# Substitutions in a minibinder against a DksA C4-type domain protein

The target was a DksA C4-type domain-containing protein from a Myxococcales bacterium, possibly a single domain of it. The binding site spanned a long helix, a neighboring strand and the stretch connecting them.

Target sequence: MSDIEAPQWSVQTAETWIKALLPEPVIRSELPGDVVLLQAGDPGQVVVRLKPAALRIGVFSQRWWRDRGVLVDETLIAVPWVRLPSSLVHAQAVVRSLIEAATALRRSRYFHCEVCQQQRPPELQVATSTGKRTCQTCWAEQ

Starting binder, a helical minibinder of 68 residues: MSPERKAELELFARMLLEFGLRAVRSTGADARRELRELRREFREARRRGDYEAIATIAFDFVVELYNQ

Folding the sequences together gives this model.
Amino acid sequence: MSDIEAPQWSVQTAETWIKALLPEPVIRSELPGDVVLLQAGDPGQVVVRLKPAALRIGVFSQRWWRDRGVLVDETLIAVPWVRLPSSLVHAQAVVRSLIEAATALRRSRYFHCEVCQQQRPPELQVATSTGKRTCQTCWAEQ
Amino acid sequence: MSPERKAELELFARMLLEFGLRAVRSTGADARRELRELRREFREARRRGDYEAIATIAFDFVVELYNQ
């Protein structure tokens, strides 16, 4: 008799429309614990983990380990499915805002390459003694 | 929590508010009063060292805007 007890959103009901909000390409993986991992963008921008209880939004960032950069992801927020709006239009708008905020955060850490005059992700920066900020592509062509 | 992580969460919350507010047309409500209350909540979260709460507070504010 009671037929309105399931949460509106879950991994199964939300994956398709969340994936559609992500910058392409999206690489999908399945992890232990019924977790779906979505890594979005080239270069990588945002990481989404669809977990049984929650949506987790993260951002790609660089971490130095010894003398090299390692690309990692950092969690920004975990949102229980029950805290998303039940309306599809509103849930999409909220999750879009989360993704845009994470992307803007990632982009805020880009550097200006003084050779090609473009904004490049920080993991492509070459450490040089000359003081000129150079990306790996430009450094290799010099 | 490192200073870099604190700054990351602060910037994320600010961006989330920026994008959330752009998507909602300003209507009828006392938006300045609501923003003052939001700033108070941020200050309290910072005072207790709970920088993850800053992101959650920003998220809840955006959700409430879409529920109106």

All structures were generated by computer, and binding effects were predicted from those models rather than measured. Each trial applied substitutions to the reference, the best design up to then, and only an improvement replaced it. Substituted residues always belong to the binder.

## Trial 1: E4S and F19N

In helix 1, Glu4 had no steady contact, while Phe19 lay against target Ser97, Glu100, Ala101 and Ala104. With E4S and F19N, predicted binding came out weaker than for the reference. Ser4 grazed target Arg109, and Asn19 hydrogen-bonded to the backbone of Ser97. That bond probably could not replace the ring's broad coverage.

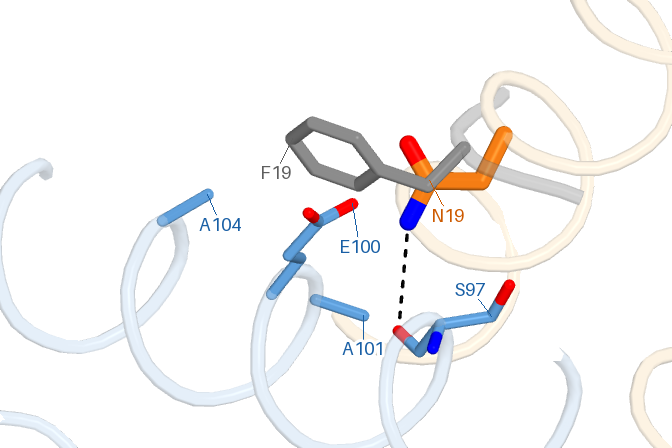
F19N beside target Ser97, Glu100, Ala101 and Ala104, with the old side chain gray, the new one orange and target residues blue. Dashes in these pictures mark polar contacts in a single prediction; a bond that most other predictions lack is treated as absent in the text.

## Trial 2: F12Y and F59D

Phe12 in helix 1 touched target Leu76, Ile77, Ala101 and Ala102. Phe59 in helix 3 met target Ile77, Val79, Leu84, Val94 and Leu98. The predicted effect of F12Y and F59D was strongly unfavorable. No reliable complex emerged, plausibly because burying aspartate's charge among hydrocarbon side chains is costly.

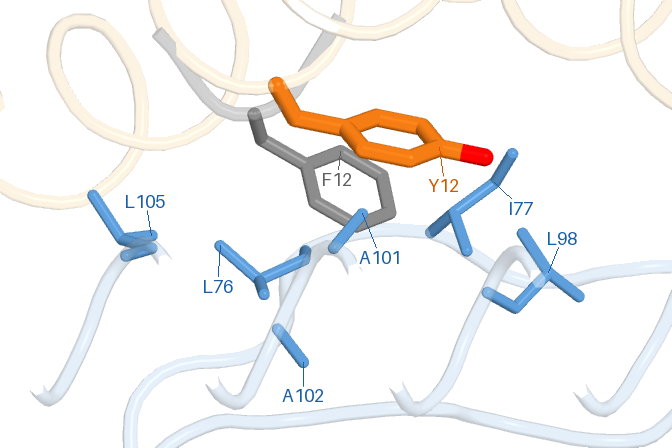
F12Y, overlaid on the reference pose, near target Leu76, Ile77 and Ala101.

## Trial 3: L16P and D60E

Leu16 in helix 1 rested on target Ser97 and Leu98, and Asp60 in helix 3 formed a salt bridge with target Arg83. Relative to the reference, the L16P and D60E variant was predicted to bind far worse. It could not be placed with confidence. Glutamate preserves the charge, so helix-breaking proline was the likelier cause.

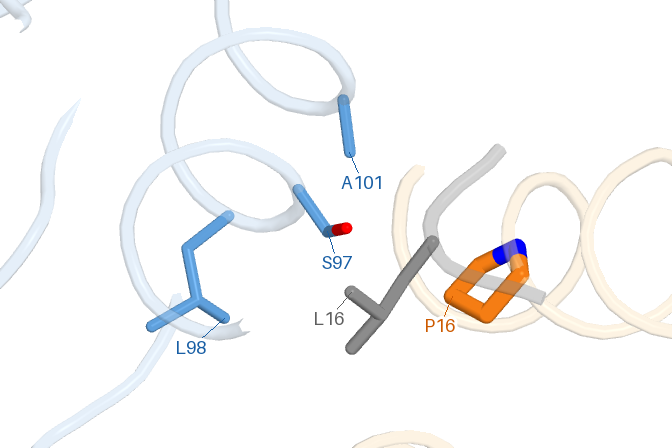
L16P, overlaid on the reference pose, near target Ser97, Leu98 and Ala101.

## Trial 4: E8T and N67E

Glu8 in helix 1 touched target Leu76 and Leu105 but sat near the like charge of Glu74. Asn67, ending helix 3, brushed target Pro85. As a result of E8T and N67E, predicted affinity increased, and this design became the reference.

Thr8 contacted target Glu74 and hydrogen-bonded to Arg109, binder Arg5 settled against Glu74, and Glu67 still only brushed Pro85. Relief of charge repulsion may have helped, though neither substitution was tested alone.

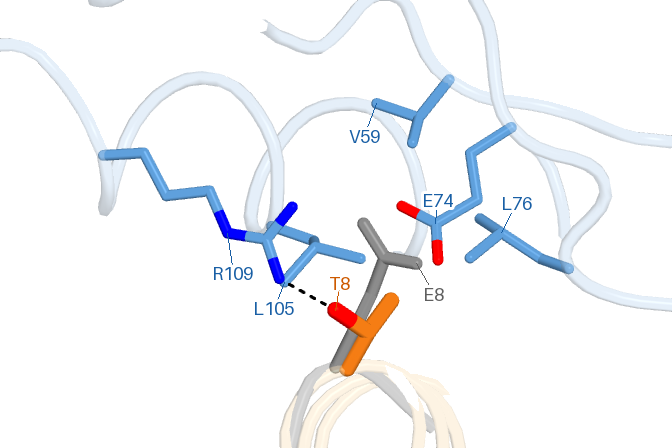
E8T among target Glu74, Leu76, Leu105 and Arg109.

## Trial 5: R5L and Y66L

Arg5 in helix 1 made a salt bridge with target Glu74 and a hydrogen bond to the Thr75 backbone. Tyr66 in helix 3 covered target His90, Ala93 and Val94, its backbone hydrogen-bonding to His90. With R5L and Y66L, modelled binding was far weaker, and the pose was uncertain. Leucine cannot supply arginine's charge or side-chain hydrogen bonds, which may explain the drop.

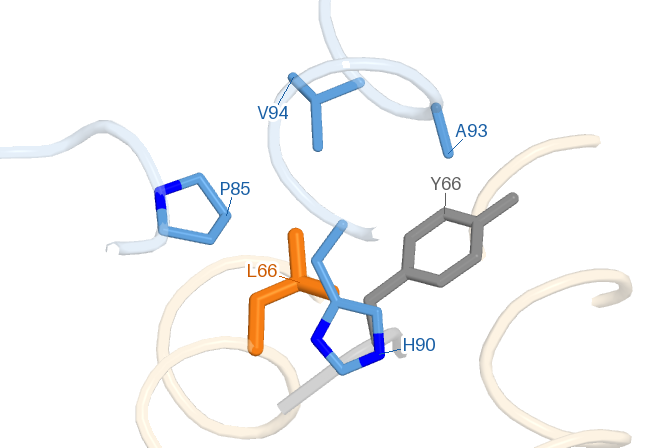
Y66L near target His90, Ala93 and Val94.

## Trial 6: R5Y and A55D

These substitutions replaced Arg5, the partner of target Glu74, and Ala55 in helix 3, which skimmed target Leu76 and Ile77. Their computed effect on binding was strongly unfavorable, with no dependable pose. Either losing the salt bridge or putting a charge beside nonpolar residues could have been responsible.

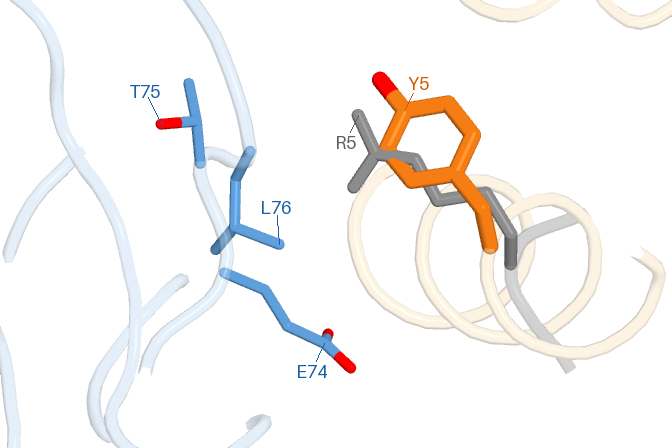
R5Y beside target Glu74, Thr75 and Leu76.

## Trial 7: R5K and M15L

Arg5 was replaced along with Met15, which lay over target Ala101 and Ala104 from helix 1. Relative to the reference, R5K with M15L was predicted to bind about the same. Lys5 kept the Glu74 salt bridge and the Thr75 hydrogen bond, suggesting that either long, positive side chain could serve. Leu15 covered the same alanines and reached target Leu105, while binder Thr8 lost some packing.

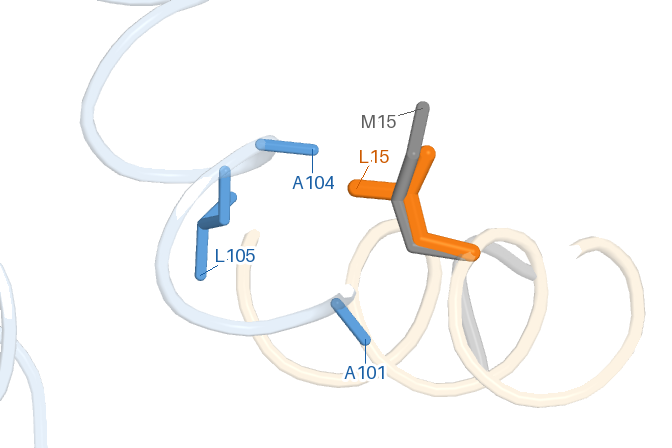
M15L against target Ala101, Ala104 and Leu105.

## Trial 8: T8E and F42I

Thr8 contacted target Glu74 and Arg109, whereas Phe42 in helix 2 had no steady target contact. After T8E and F42I, predicted affinity held.

Ile42 stayed off the interface. Glu8 touched target Leu76 and Leu105 and formed a salt bridge with Arg109, but it again sat near Glu74, which lost its bridge to binder Arg5. These changes may have cancelled, casting doubt on threonine alone as the source of the gain in trial 4.

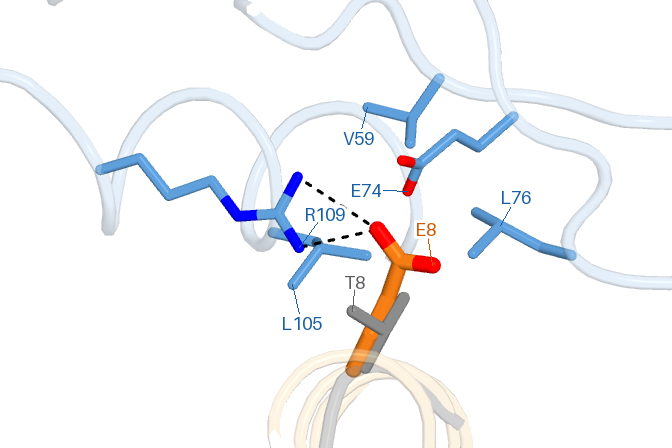
T8E among target Glu74, Leu76, Leu105 and Arg109.

## Trial 9: F59I and Y66V

In helix 3, Phe59 filled the nonpolar patch around target Val79 and Leu98, and Tyr66 lay by His90. With F59I and Y66V, predicted binding came out weaker. Ile59 kept target Ile77, Val94 and Leu98 but no longer reached Val79 or Leu84. Val66 retained tyrosine's neighbors without the hydrogen bond. An underfilled patch probably contributed, and both β-branched replacements also suit helices relatively poorly.

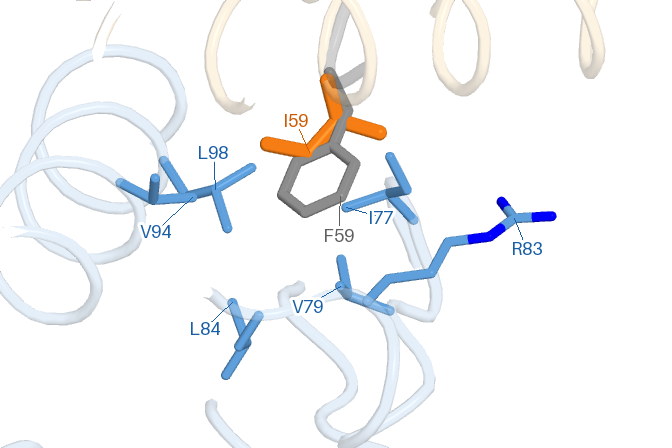
F59I near target Ile77, Val79, Leu84, Val94 and Leu98.

## Trial 10: F12Y and A55W

Both Phe12 and, more lightly, Ala55 touched target Leu76 and Ile77. The predicted effect of F12Y and A55W was strongly unfavorable. No trustworthy pose was found, perhaps because enlarging both residues crowded the same stretch of target strand.

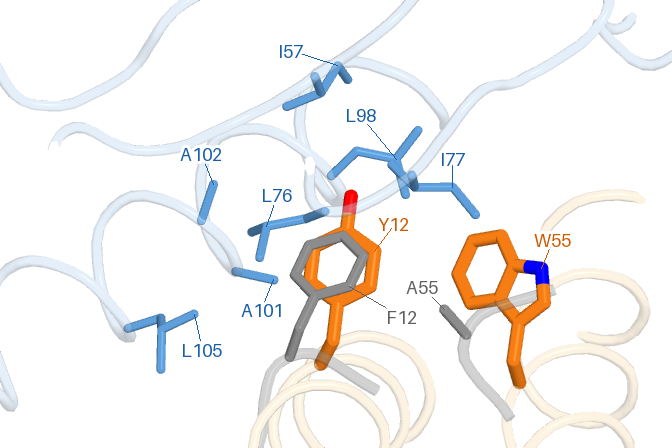
F12Y and A55W near target Leu76, Ile77 and Leu98.

## Trial 11: R5Q and F19W

Arg5 paired with target Glu74, and Phe19 covered the target helix around Ala101. Relative to the reference, R5Q with F19W was expected to bind far worse, and its placement was unreliable. Glutamine lacks the charge for a salt bridge, and tryptophan may have been too bulky. Their effects could not be separated.

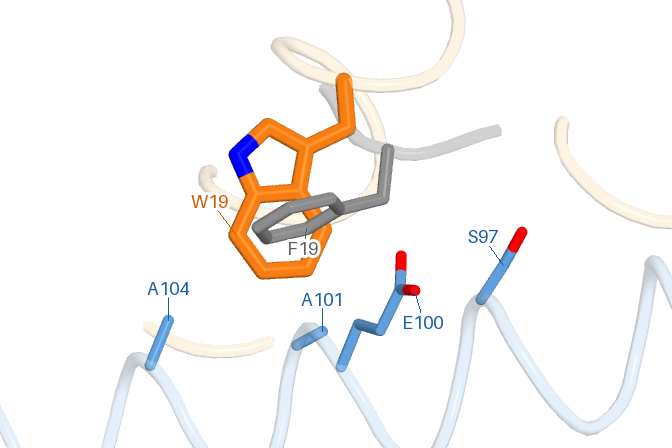
F19W beside target Ser97, Glu100, Ala101 and Ala104.

## Trial 12: F12Y and F19H

Phe12 sat between the target's strand and helix, sharing target Ala101 with Phe19. As a result of F12Y and F19H, predicted affinity decreased.

Tyr12 kept the old contacts, added target Leu105 and hydrogen-bonded to the Leu98 backbone, so tyrosine could fit. His19 touched only target Glu100, and binder Val63 lost target Pro85. Reduced nonpolar coverage at position 19 seemed the likelier cost, echoing trial 1.

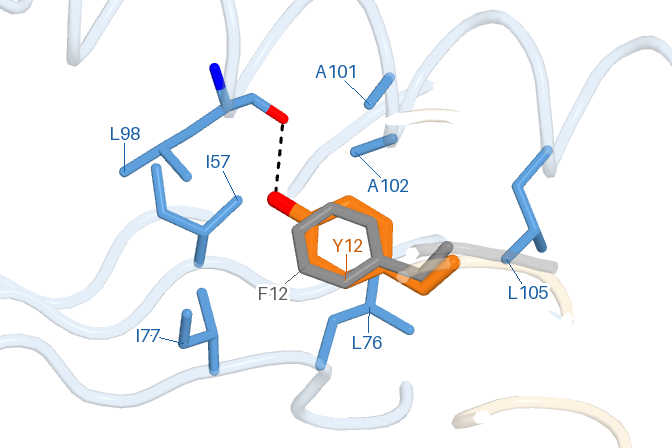
F12Y among target Leu76, Ile77, Leu98 and Leu105.

## Trial 13: L9Y and Y66L

Leu9 in helix 1 leaned on target Leu76, and Tyr66 on target His90, Ala93 and Val94. With L9Y and Y66L, predicted binding came out stronger, making this the new reference.

Tyr9 stayed on Leu76, while Leu66 only skimmed its neighbors. Binder Arg5 lost its hydrogen bond to target Thr75 but kept its salt bridge. The contacts did not explain the gain. The result did point toward R5L as the main liability in trial 5.

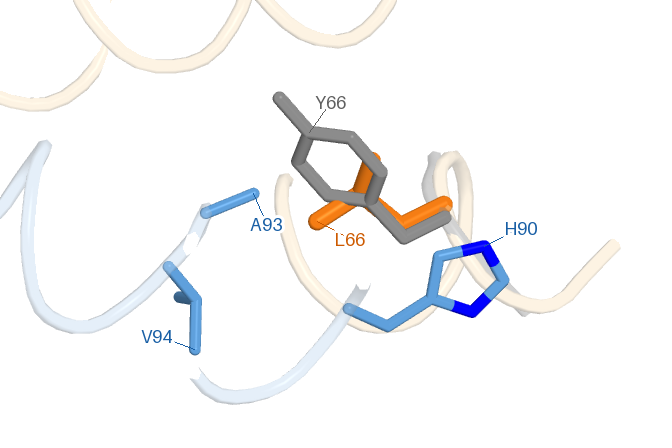
Y66L beside target His90, Ala93 and Val94.

## Trial 14: F12S and F19L

The rings of Phe12 and Phe19 together covered the target from Leu76 across to Ala104. The modelled effect of F12S and F19L was strongly unfavorable, leaving no credible pose. Shrinking both, especially to polar serine, probably removed too much buried nonpolar surface.

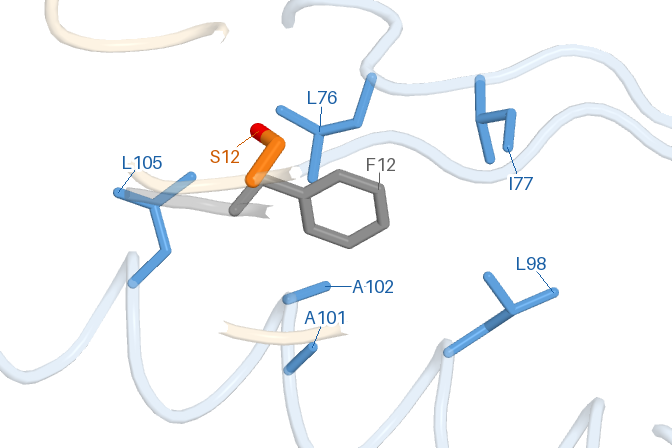
F12S, overlaid on the reference pose, near target Leu76, Ile77 and Ala101.

## Trial 15: A23I and L66F

Ala23 in helix 1 had no steady target contact, and Leu66 lightly touched target His90, Ala93 and Val94. Relative to the reference, A23I with L66F was predicted to bind worse. Phe66 sat more firmly on those residues and Ile23 stayed off the target, but binder Phe19 lost target Glu100, Ala101 and Ala104. Either larger side chain might have displaced that ring.

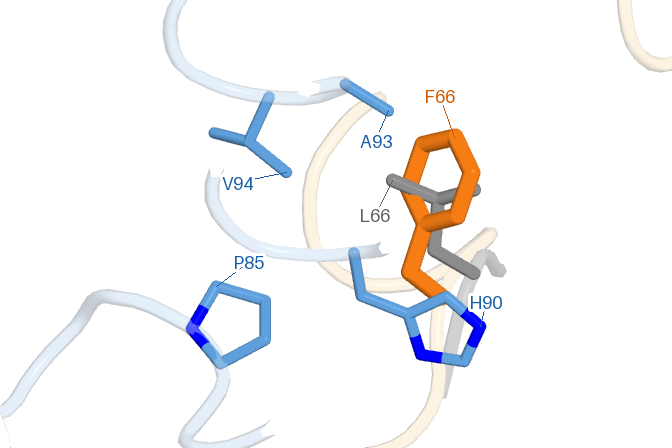
L66F beside target His90, Ala93 and Val94.

## Trial 16: G20K and E67D

Gly20 in helix 1 grazed target Ser97, and Glu67 now rested on target Pro85. Following G20K and E67D, predicted affinity fell steeply, and the binder had no well-defined placement. Lysine may not have fitted where glycine approached the target, although the shorter aspartate could also have contributed.

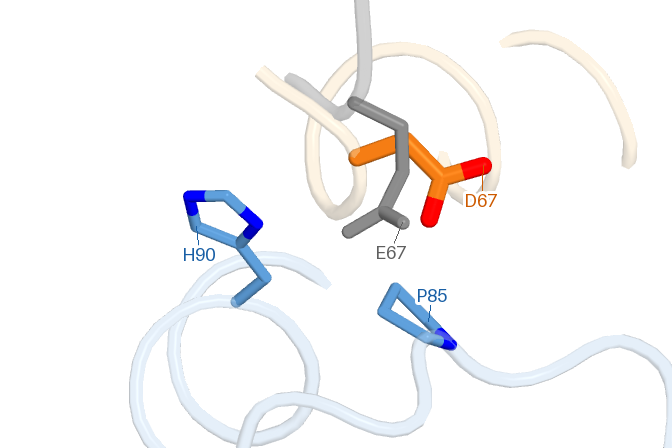
E67D, overlaid on the reference pose, near target Pro85 and His90.

## Trial 17: T56I and V62I

In helix 3, Thr56 brushed target Ile77 and Val62 brushed target Val94. With T56I and V62I, computed binding was about equal to that of the reference. Both isoleucines made the same faint contacts, so they apparently buried little extra surface.

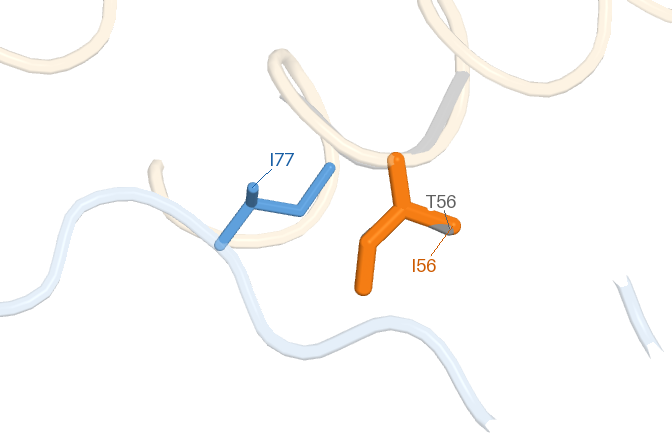
T56I near target Ile77.

## Trial 18: Y9L and E41A

Tyr9 lay on target Leu76, while Glu41 in helix 2 had no steady contact. The predicted effect of Y9L and E41A was essentially nil. Leu9 only grazed Leu76, Ala41 stayed clear, and binder Arg5 regained its hydrogen bond to target Thr75. Tyr9 thus seemed dispensable, hinting that Y66L mattered more in trial 13.

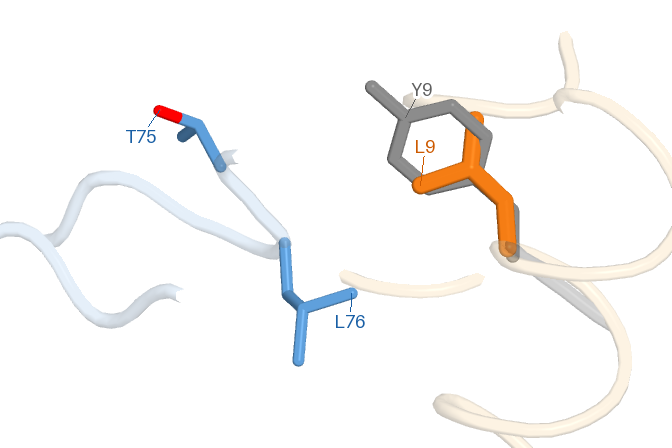
Y9L near target Thr75 and Leu76.

## The resulting design

The best design came from trial 13 and carried E8T, L9Y, Y66L and N67E. It was predicted to bind better than the start, with a confidently modelled interface.

Final sequence: MSPERKATYELFARMLLEFGLRAVRSTGADARRELRELRREFREARRRGDYEAIATIAFDFVVELLEQ

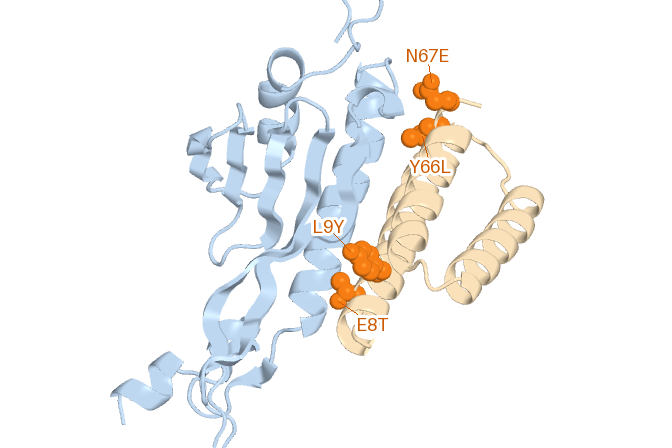
The final complex, with the target pale blue, the binder pale orange and side chains differing from the start as orange spheres.

## What the target wants

Because substitutions came in pairs, these preferences are inferences. The predictions favored a nonpolar center of binder phenylalanines: Phe12 between the target's strand and helix, Phe19 over Ala101 and Ala104, and Phe59 reaching Val79 and Leu84. Binder Leu11, Leu16, Val63 and methionine or leucine at 15 surrounded them.

At the edges, the models favored arginine or lysine at binder position 5, facing target Glu74. The best design also paired binder Asp60 with target Arg83 and binder Thr8 with target Arg109, and set Glu67 against target Pro85. Leucine sufficed at 66, and positions 8, 9, 56 and 62 allowed some latitude.

The predictions argued against neutralizing position 5, replacing the central rings with smaller side chains, putting proline within helix 1, and adding bulk or charge at positions 20 and 55.